# Fitting a minibinder to YgeO, swap by swap

How does a small protein cover a greasy patch while satisfying the polar groups around it? This site on YgeO, a putative uncharacterized protein from Escherichia coli, sets leucines and aromatic rings among amides and charges of both signs. Burying the former is generally favorable, but polar groups stripped of water need new partners.

Target sequence: MSGNIGANPINNWNLLPLICLLSGCHFYRERFAERGFFYKVPDVLRDYLSAIPLEINEKARYKPGIANYHNIITCGFSTLLPYIRQQPLAMQQRFNLLFPDFVDHIQSPLPLASTLLERITFYAKKNRDELDKISCKWCCD

Starting binder, 68 residues: MSRKLTAKEKFGFKFVKKQKPDFKRTLKKMKKNGEKDEDILNSLVELMRDPYGGEAIKDELKEALKEV

This is the structural model for those sequences.
Amino acid sequence: MSGNIGANPINNWNLLPLICLLSGCHFYRERFAERGFFYKVPDVLRDYLSAIPLEINEKARYKPGIANYHNIITCGFSTLLPYIRQQPLAMQQRFNLLFPDFVDHIQSPLPLASTLLERITFYAKKNRDELDKISCKWCCD
Amino acid sequence: MSRKLTAKEKFGFKFVKKQKPDFKRTLKKMKKNGEKDEDILNSLVELMRDPYGGEAIKDELKEALKEV
């Protein structure tokens, strides 16, 4: 039995947009009670945030701004940057088409522990259909 | 497209265009790098199969590639 089966989120390239969303939400959990874009946190996200708490060392590395789609996706994309930049240029260009235009100017990575990204990837895979709906709704709102 | 698209498939390409209105710029870069239209199309359909309904976006991607 293999002990090195792909835990890297890049091995799940089709889930990158949802991994991005969940990674951003991880850092924005305390902002979700604030008025604005998100009047009610969907149950699937509430369950996710309860299962994967924000650690003290993570909290020290990122100060969330206003909770909106732009800022959450910006944060999430920053967590994916280290893995995306390791790919060939042709793959980076293809990944670019999965994300909004505003990620094109993001330069500062926010590396996550690989075990955290594995957990986020698993959650994205398990709840894909419901998370797709949330992503589309937040993008349009 | 002869078959009826699912809600996810219909919304998926609308989502791509909503998020990345300048997506043709990236397609242009791929072609400038020497990639053939069919190679770009096939890889994007495979990559986007799950998030955007793959097959349903194929015709729209093919048309966009002709325009760049």

All structures and binding effects here are predicted by computation, not measured in a laboratory. Each candidate is compared with the baseline, the best design so far.

## N33→W

With N33→W introduced, predicted affinity falls. Tryptophan in the binder's first helix keeps asparagine's hydrogen bond to target Q93 and adds packing against Q93 and L97. However, the binder shifts and its T26 loses those same partners, suggesting that the ring displaces useful contacts. The swap is dropped.

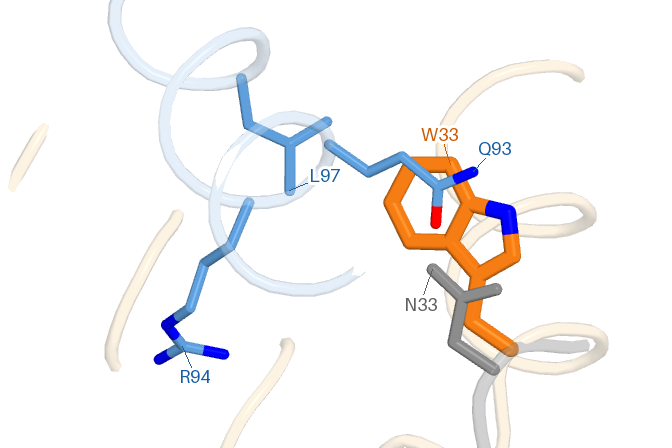
N33→W near target Q93, R94 and L97, with the old binder overlaid on the new pose, the old side chain gray, the new one orange and target residues blue. These views use one predicted model apiece and draw its polar contacts as dashes; the text counts only contacts that most of the models share.

## M48→I and D50→Y

Carrying M48→I and D50→Y, the binder is predicted to fall far short of the baseline. In its second helix, M48 only grazes target L97 and L98, while D50 hydrogen-bonds to target N14 and forms a salt bridge with R128. The candidate cannot be placed reliably, so neither swap can be singled out. Both are discarded.

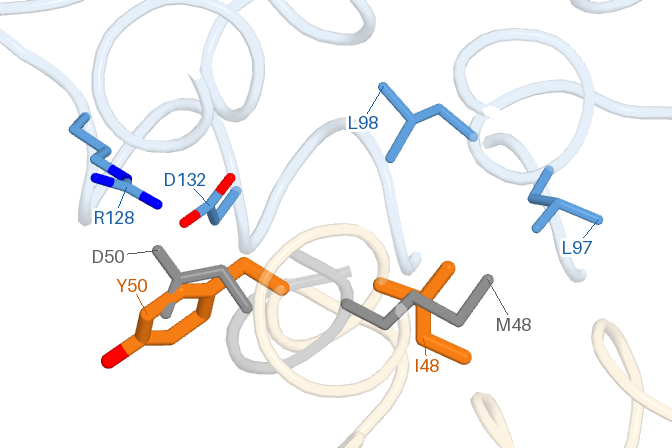
M48→I and D50→Y near target L97, L98, R128 and D132, with the old binder overlaid.

## M30→N and Y52→M

The M30→N, Y52→M variant's computed affinity decreases sharply. Binder M30 ordinarily rests against target Q93 and R94, and binder Y52 against target L98, whose backbone it hydrogen-bonds. No dependable arrangement emerges with the replacements, perhaps because these supports are lost. The baseline stands.

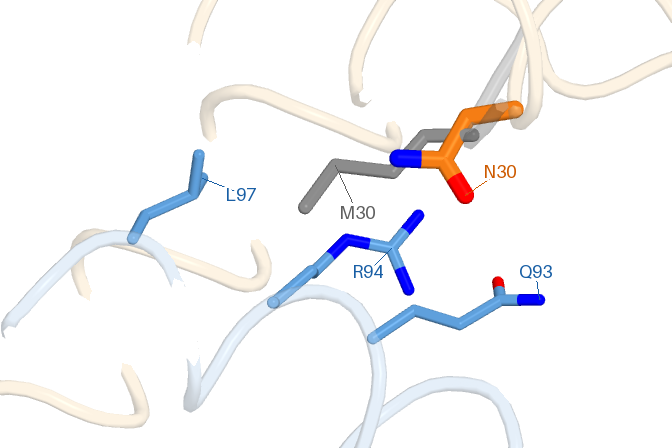
M30→N beside target Q93, R94 and L97.

## I40→W and D50→Q

Introduced together, I40→W and D50→Q greatly impair predicted binding. Binder I40 only brushes target R94, but tryptophan needs much more room, and glutamine lacks the charge that pairs with target R128. Either could matter; the modelled complex is too uncertain to say. Neither is kept.

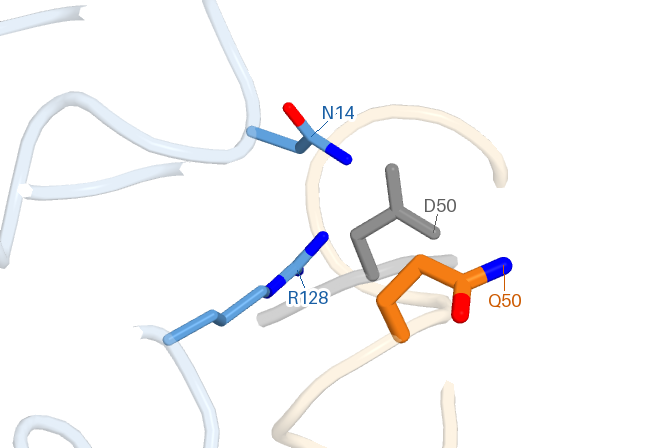
D50→Q beside target N14 and R128.

## F11→I and I40→F

The F11→I, I40→F variant is predicted to be a far worse binder than the baseline. It removes the ring lying against target C136 and C140 and again enlarges binder position 40. Crowding is plausible, but there is no trustworthy pose to check. Both swaps are dropped.

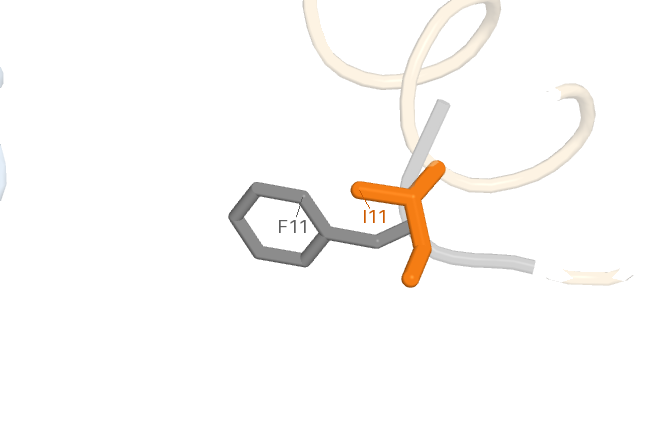
F11→I with the old binder overlaid and no target residue close enough to draw.

## F11→L and Q19→H

With F11→L and Q19→H introduced, modelled affinity falls. Leucine still reaches target C136, exchanging C140 for C139. Histidine hydrogen-bonds to target D101, but the backbone-to-backbone bond made by binder Q19 disappears, as does the salt bridge from binder K8 to target D132. These losses may outweigh the new contacts, and the starting design remains the baseline.

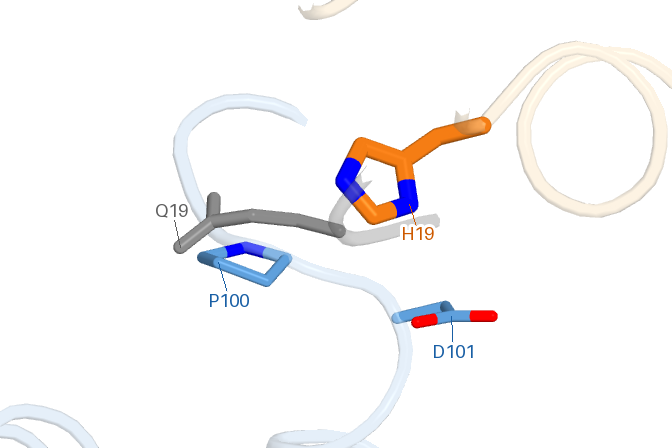
Q19→H near target P100 and D101, with the old binder overlaid.

## D22→K and F23→Y

Carrying D22→K and F23→Y, the binder is predicted to far outperform the baseline. Binder D22 offered only a backbone hydrogen bond to target D101. Lysine hydrogen-bonds to the target backbone at N96, F99 and P100, packs along N96, L97 and D101, and forms a salt bridge with D104. A long, positive side chain suits this cluster of carbonyls and acids.

Tyrosine, meanwhile, turns a glancing contact with target L97 into packing and a hydrogen bond to its backbone. The swaps' contributions cannot be separated, and both enter the baseline.

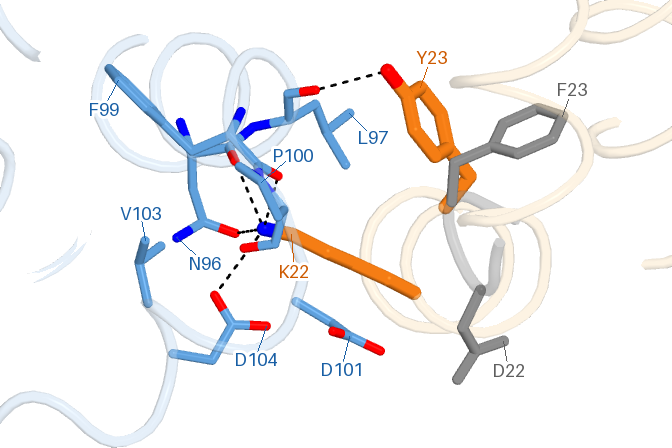
D22→K and F23→Y among target N96, L97, F99, P100, D101 and D104.

## F15→H and Q19→M

The F15→H, Q19→M variant's predicted affinity decreases steeply. Binder F15 covers target L98, F99 and P100; histidine packs only against F99, though it bonds to the L97 backbone. Methionine loses glutamine's hydrogen bond to the target D101 backbone. Reduced nonpolar cover and the missing bond may both contribute, and the pair is rejected.

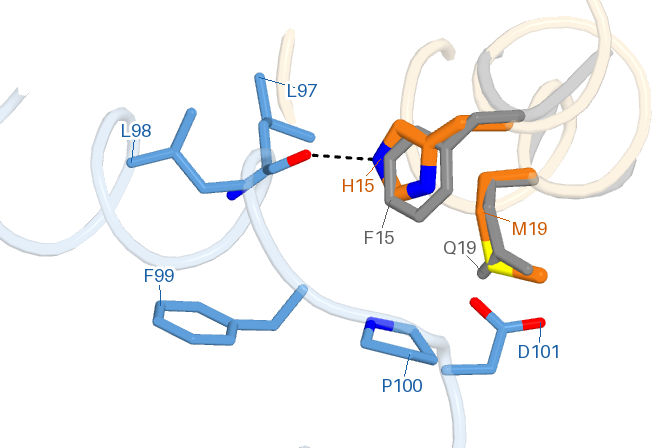
F15→H and Q19→M beside target L97 through D101.

## L47→D

When introduced alone, L47→D severely impairs computed binding. Binder L47 nestles among target W13, R94, F95 and L98, whereas the aspartate variant finds no reliable placement. Burying a charge in this largely hydrophobic pocket is probably costly, even with an arginine nearby. Leucine stays.

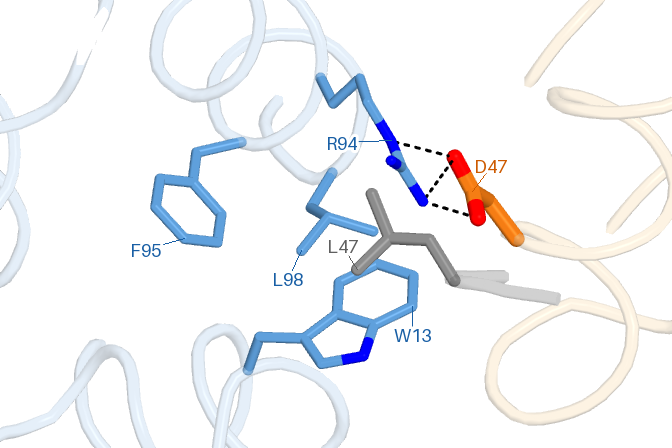
L47→D among target W13, R94, F95 and L98.

## N33→D and P51→M

The N33→D, P51→M variant is expected to bind about as well as the baseline. Binder position 33 remains at the fringe of target L89 and Q93. Methionine keeps proline's contact with target P17 and trades N14 for L18, while binder D50 loses its salt bridge to target R128. Gains and losses may cancel, and neither swap is adopted.

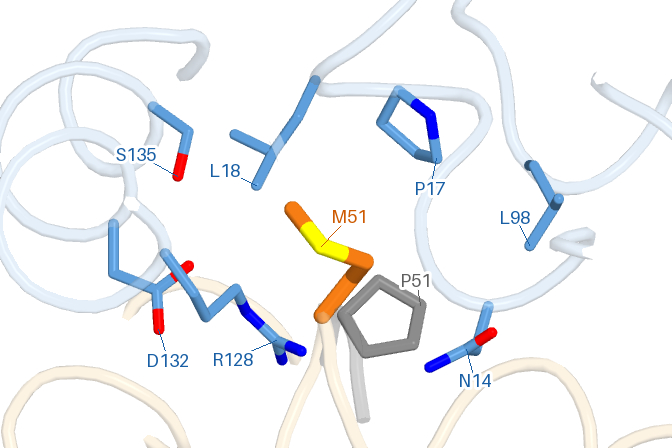
P51→M near target N14, P17, L18 and R128.

## L47→V

With L47→V introduced, predicted affinity falls. Valine still touches target W13 and L98 but no longer reaches R94 or F95. The penalty is milder than with aspartate, suggesting that this pocket rewards both nonpolar character and reach. Leucine is retained.

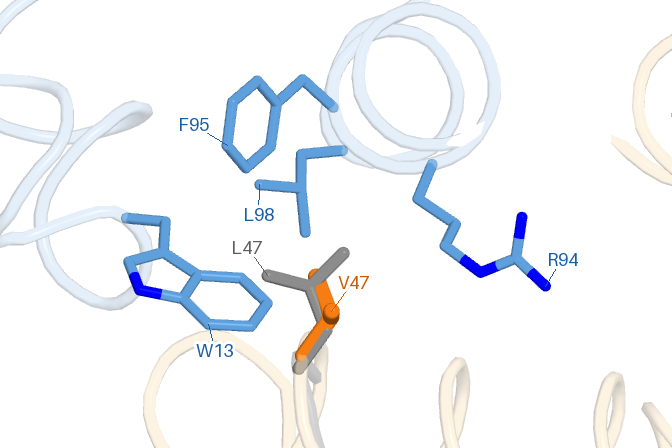
L47→V among target W13, R94, F95 and L98.

## K22→H and N33→L

Carrying K22→H and N33→L, the binder is predicted to underperform the baseline. Histidine hydrogen-bonds to target D104 but gives up lysine's salt bridge and its bonds to the target backbone. Leucine gains packing against target L89. Losing the lysine network is a likely, though unisolated, cause, and the baseline stands.

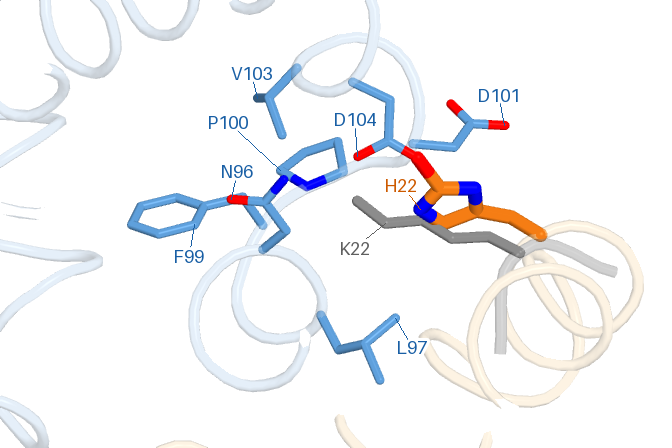
K22→H among target N96, F99, P100, D101 and D104.

## K29→N and D50→Y

The K29→N, D50→Y variant's computed affinity is roughly maintained. Binder position 29 skims target Q93 either way. Tyrosine surrenders the salt bridge to target R128 but spreads over N14, L15, L18 and R128 and hydrogen-bonds to D132, apparently a fair exchange. The earlier drop with D50→Y may therefore reflect M48→I or the older baseline. Neither swap is kept.

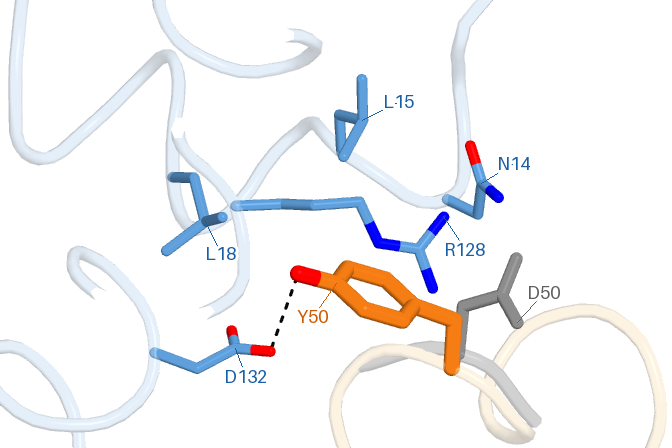
D50→Y beside target N14, L15, L18, R128 and D132.

## Y23→F and I40→N

Introduced together, Y23→F and I40→N greatly impair predicted binding. Phenylalanine still lies against target L97 but cannot hydrogen-bond to its backbone. Asparagine loses isoleucine's faint contact with target R94 and, being polar, might disturb the binder's own packing. The cause is unresolved, and both are discarded.

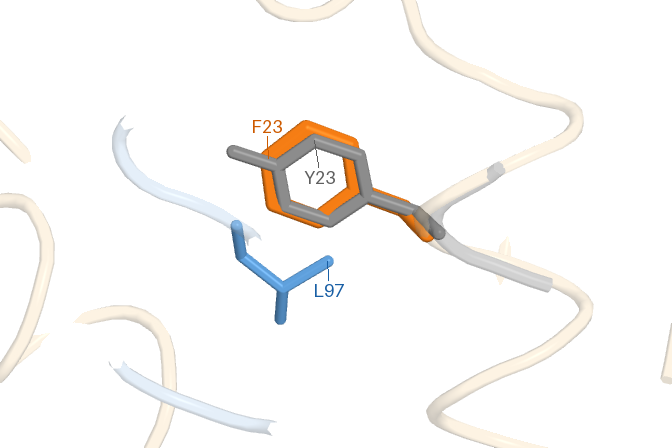
Y23→F beside target L97.

## Y23→I

The Y23→I variant is predicted to be a better binder than the baseline. Isoleucine loses the hydrogen bond to target L97 and scarcely reaches that residue, so its own contacts do not explain the gain. Binder M48 now settles against target L97, hinting at favorable repacking. Tyrosine's hydroxyl appears dispensable, which casts suspicion on I40→N in the previous candidate. Y23→I joins the baseline.

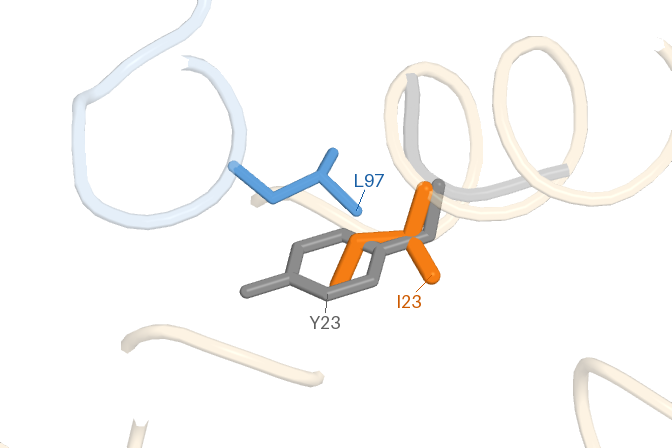
Y23→I beside target L97.

## K36→S and P51→N

With K36→S and P51→N introduced, modelled affinity rises slightly. Binder position 36, in a loop, makes no lasting target contact before or after. Asparagine preserves proline's packing against target P17 and adds hydrogen bonds to R128 and the N14 backbone. Binder D50 exchanges its salt bridge with target R128 for a backbone hydrogen bond. The new bonds may help, though serine could contribute indirectly. Both swaps are carried forward.

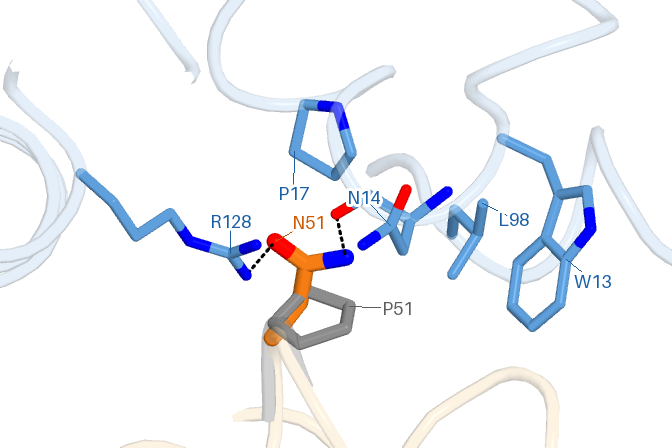
P51→N near target W13, N14, P17, L98 and R128.

## F11→M

Carrying F11→M, the binder is predicted to roughly match the baseline. Methionine contacts target C136 and C139 just as phenylalanine does, suggesting that a flexible nonpolar chain can stand in for the ring. The baseline keeps F11.

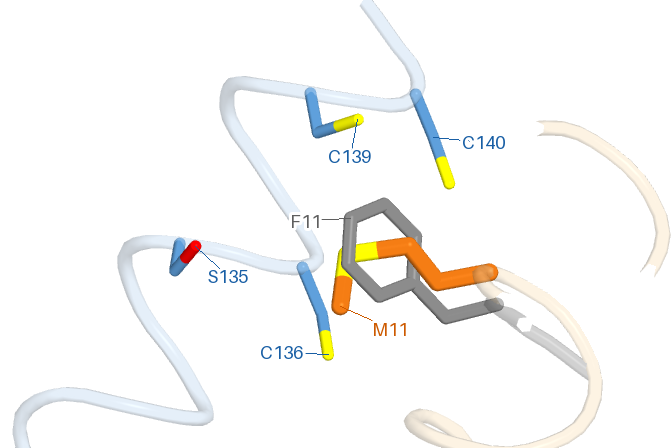
F11→M beside target S135, C136, C139 and C140.

## T26→Y and D50→S

The T26→Y, D50→S variant's predicted affinity is essentially maintained. Tyrosine keeps threonine's contacts with target Q93 and L97 and adds hydrogen bonds to N96 and D104. Serine loses aspartate's hydrogen bond to target N14. The effects may offset each other, or both may be small. Neither swap is adopted.

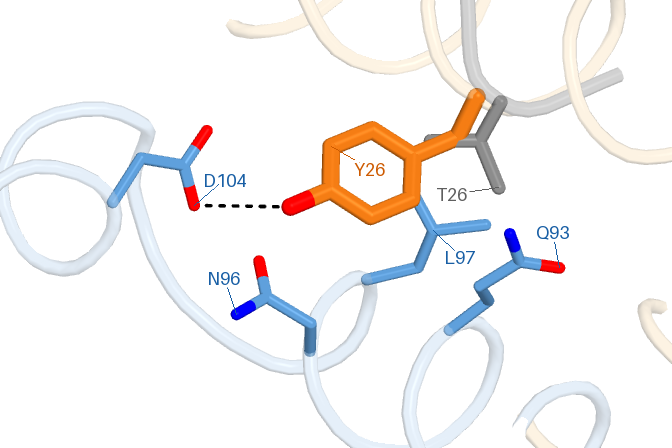
T26→Y beside target Q93, N96, L97 and D104.

## The resulting design

The best design carries D22→K, F23→I (by way of tyrosine), K36→S and P51→N. It is predicted to bind far better than the starting binder, with a confidently modelled interface.

Final sequence: MSRKLTAKEKFGFKFVKKQKPKIKRTLKKMKKNGESDEDILNSLVELMRDNYGGEAIKDELKEALKEV

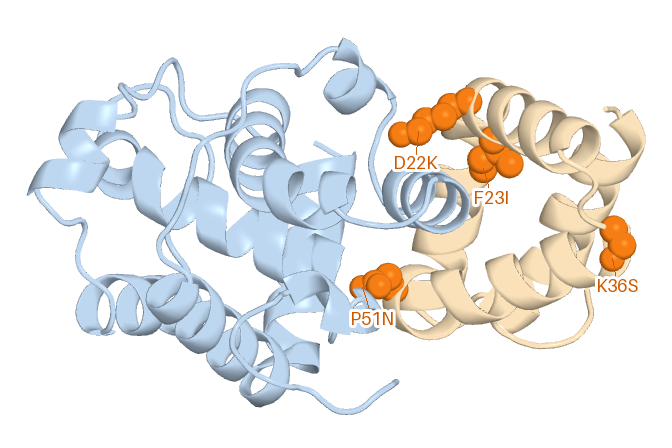
The final complex, with the target pale blue, the binder pale orange and side chains that differ from the start as orange spheres.

## What YgeO wants from a binder

The predictions favor a hydrophobic center with well-matched polar contacts around it. At binder position 47, leucine fits the pocket of target W13, R94, F95 and L98. At position 22, they favor lysine, which reaches target D104 and the nearby backbone. Binder F15 and M30 supply nonpolar packing, and Q19 and Y52 bond to the target backbone, although the evidence for these residues and K22 comes from paired swaps.

Isoleucine is preferred to tyrosine at binder position 23 despite making less contact. Position 11 accepts phenylalanine or methionine, position 50 appears tolerant in the later baselines, and asparagine at 51 may help a little.

The predictions argue against an acidic or shorter side chain at binder position 47, against tryptophan at 33 and, more tentatively, against replacing I40 with an aromatic or polar residue. Extra contacts alone do not ensure better predicted binding, so each needs weighing against what it displaces.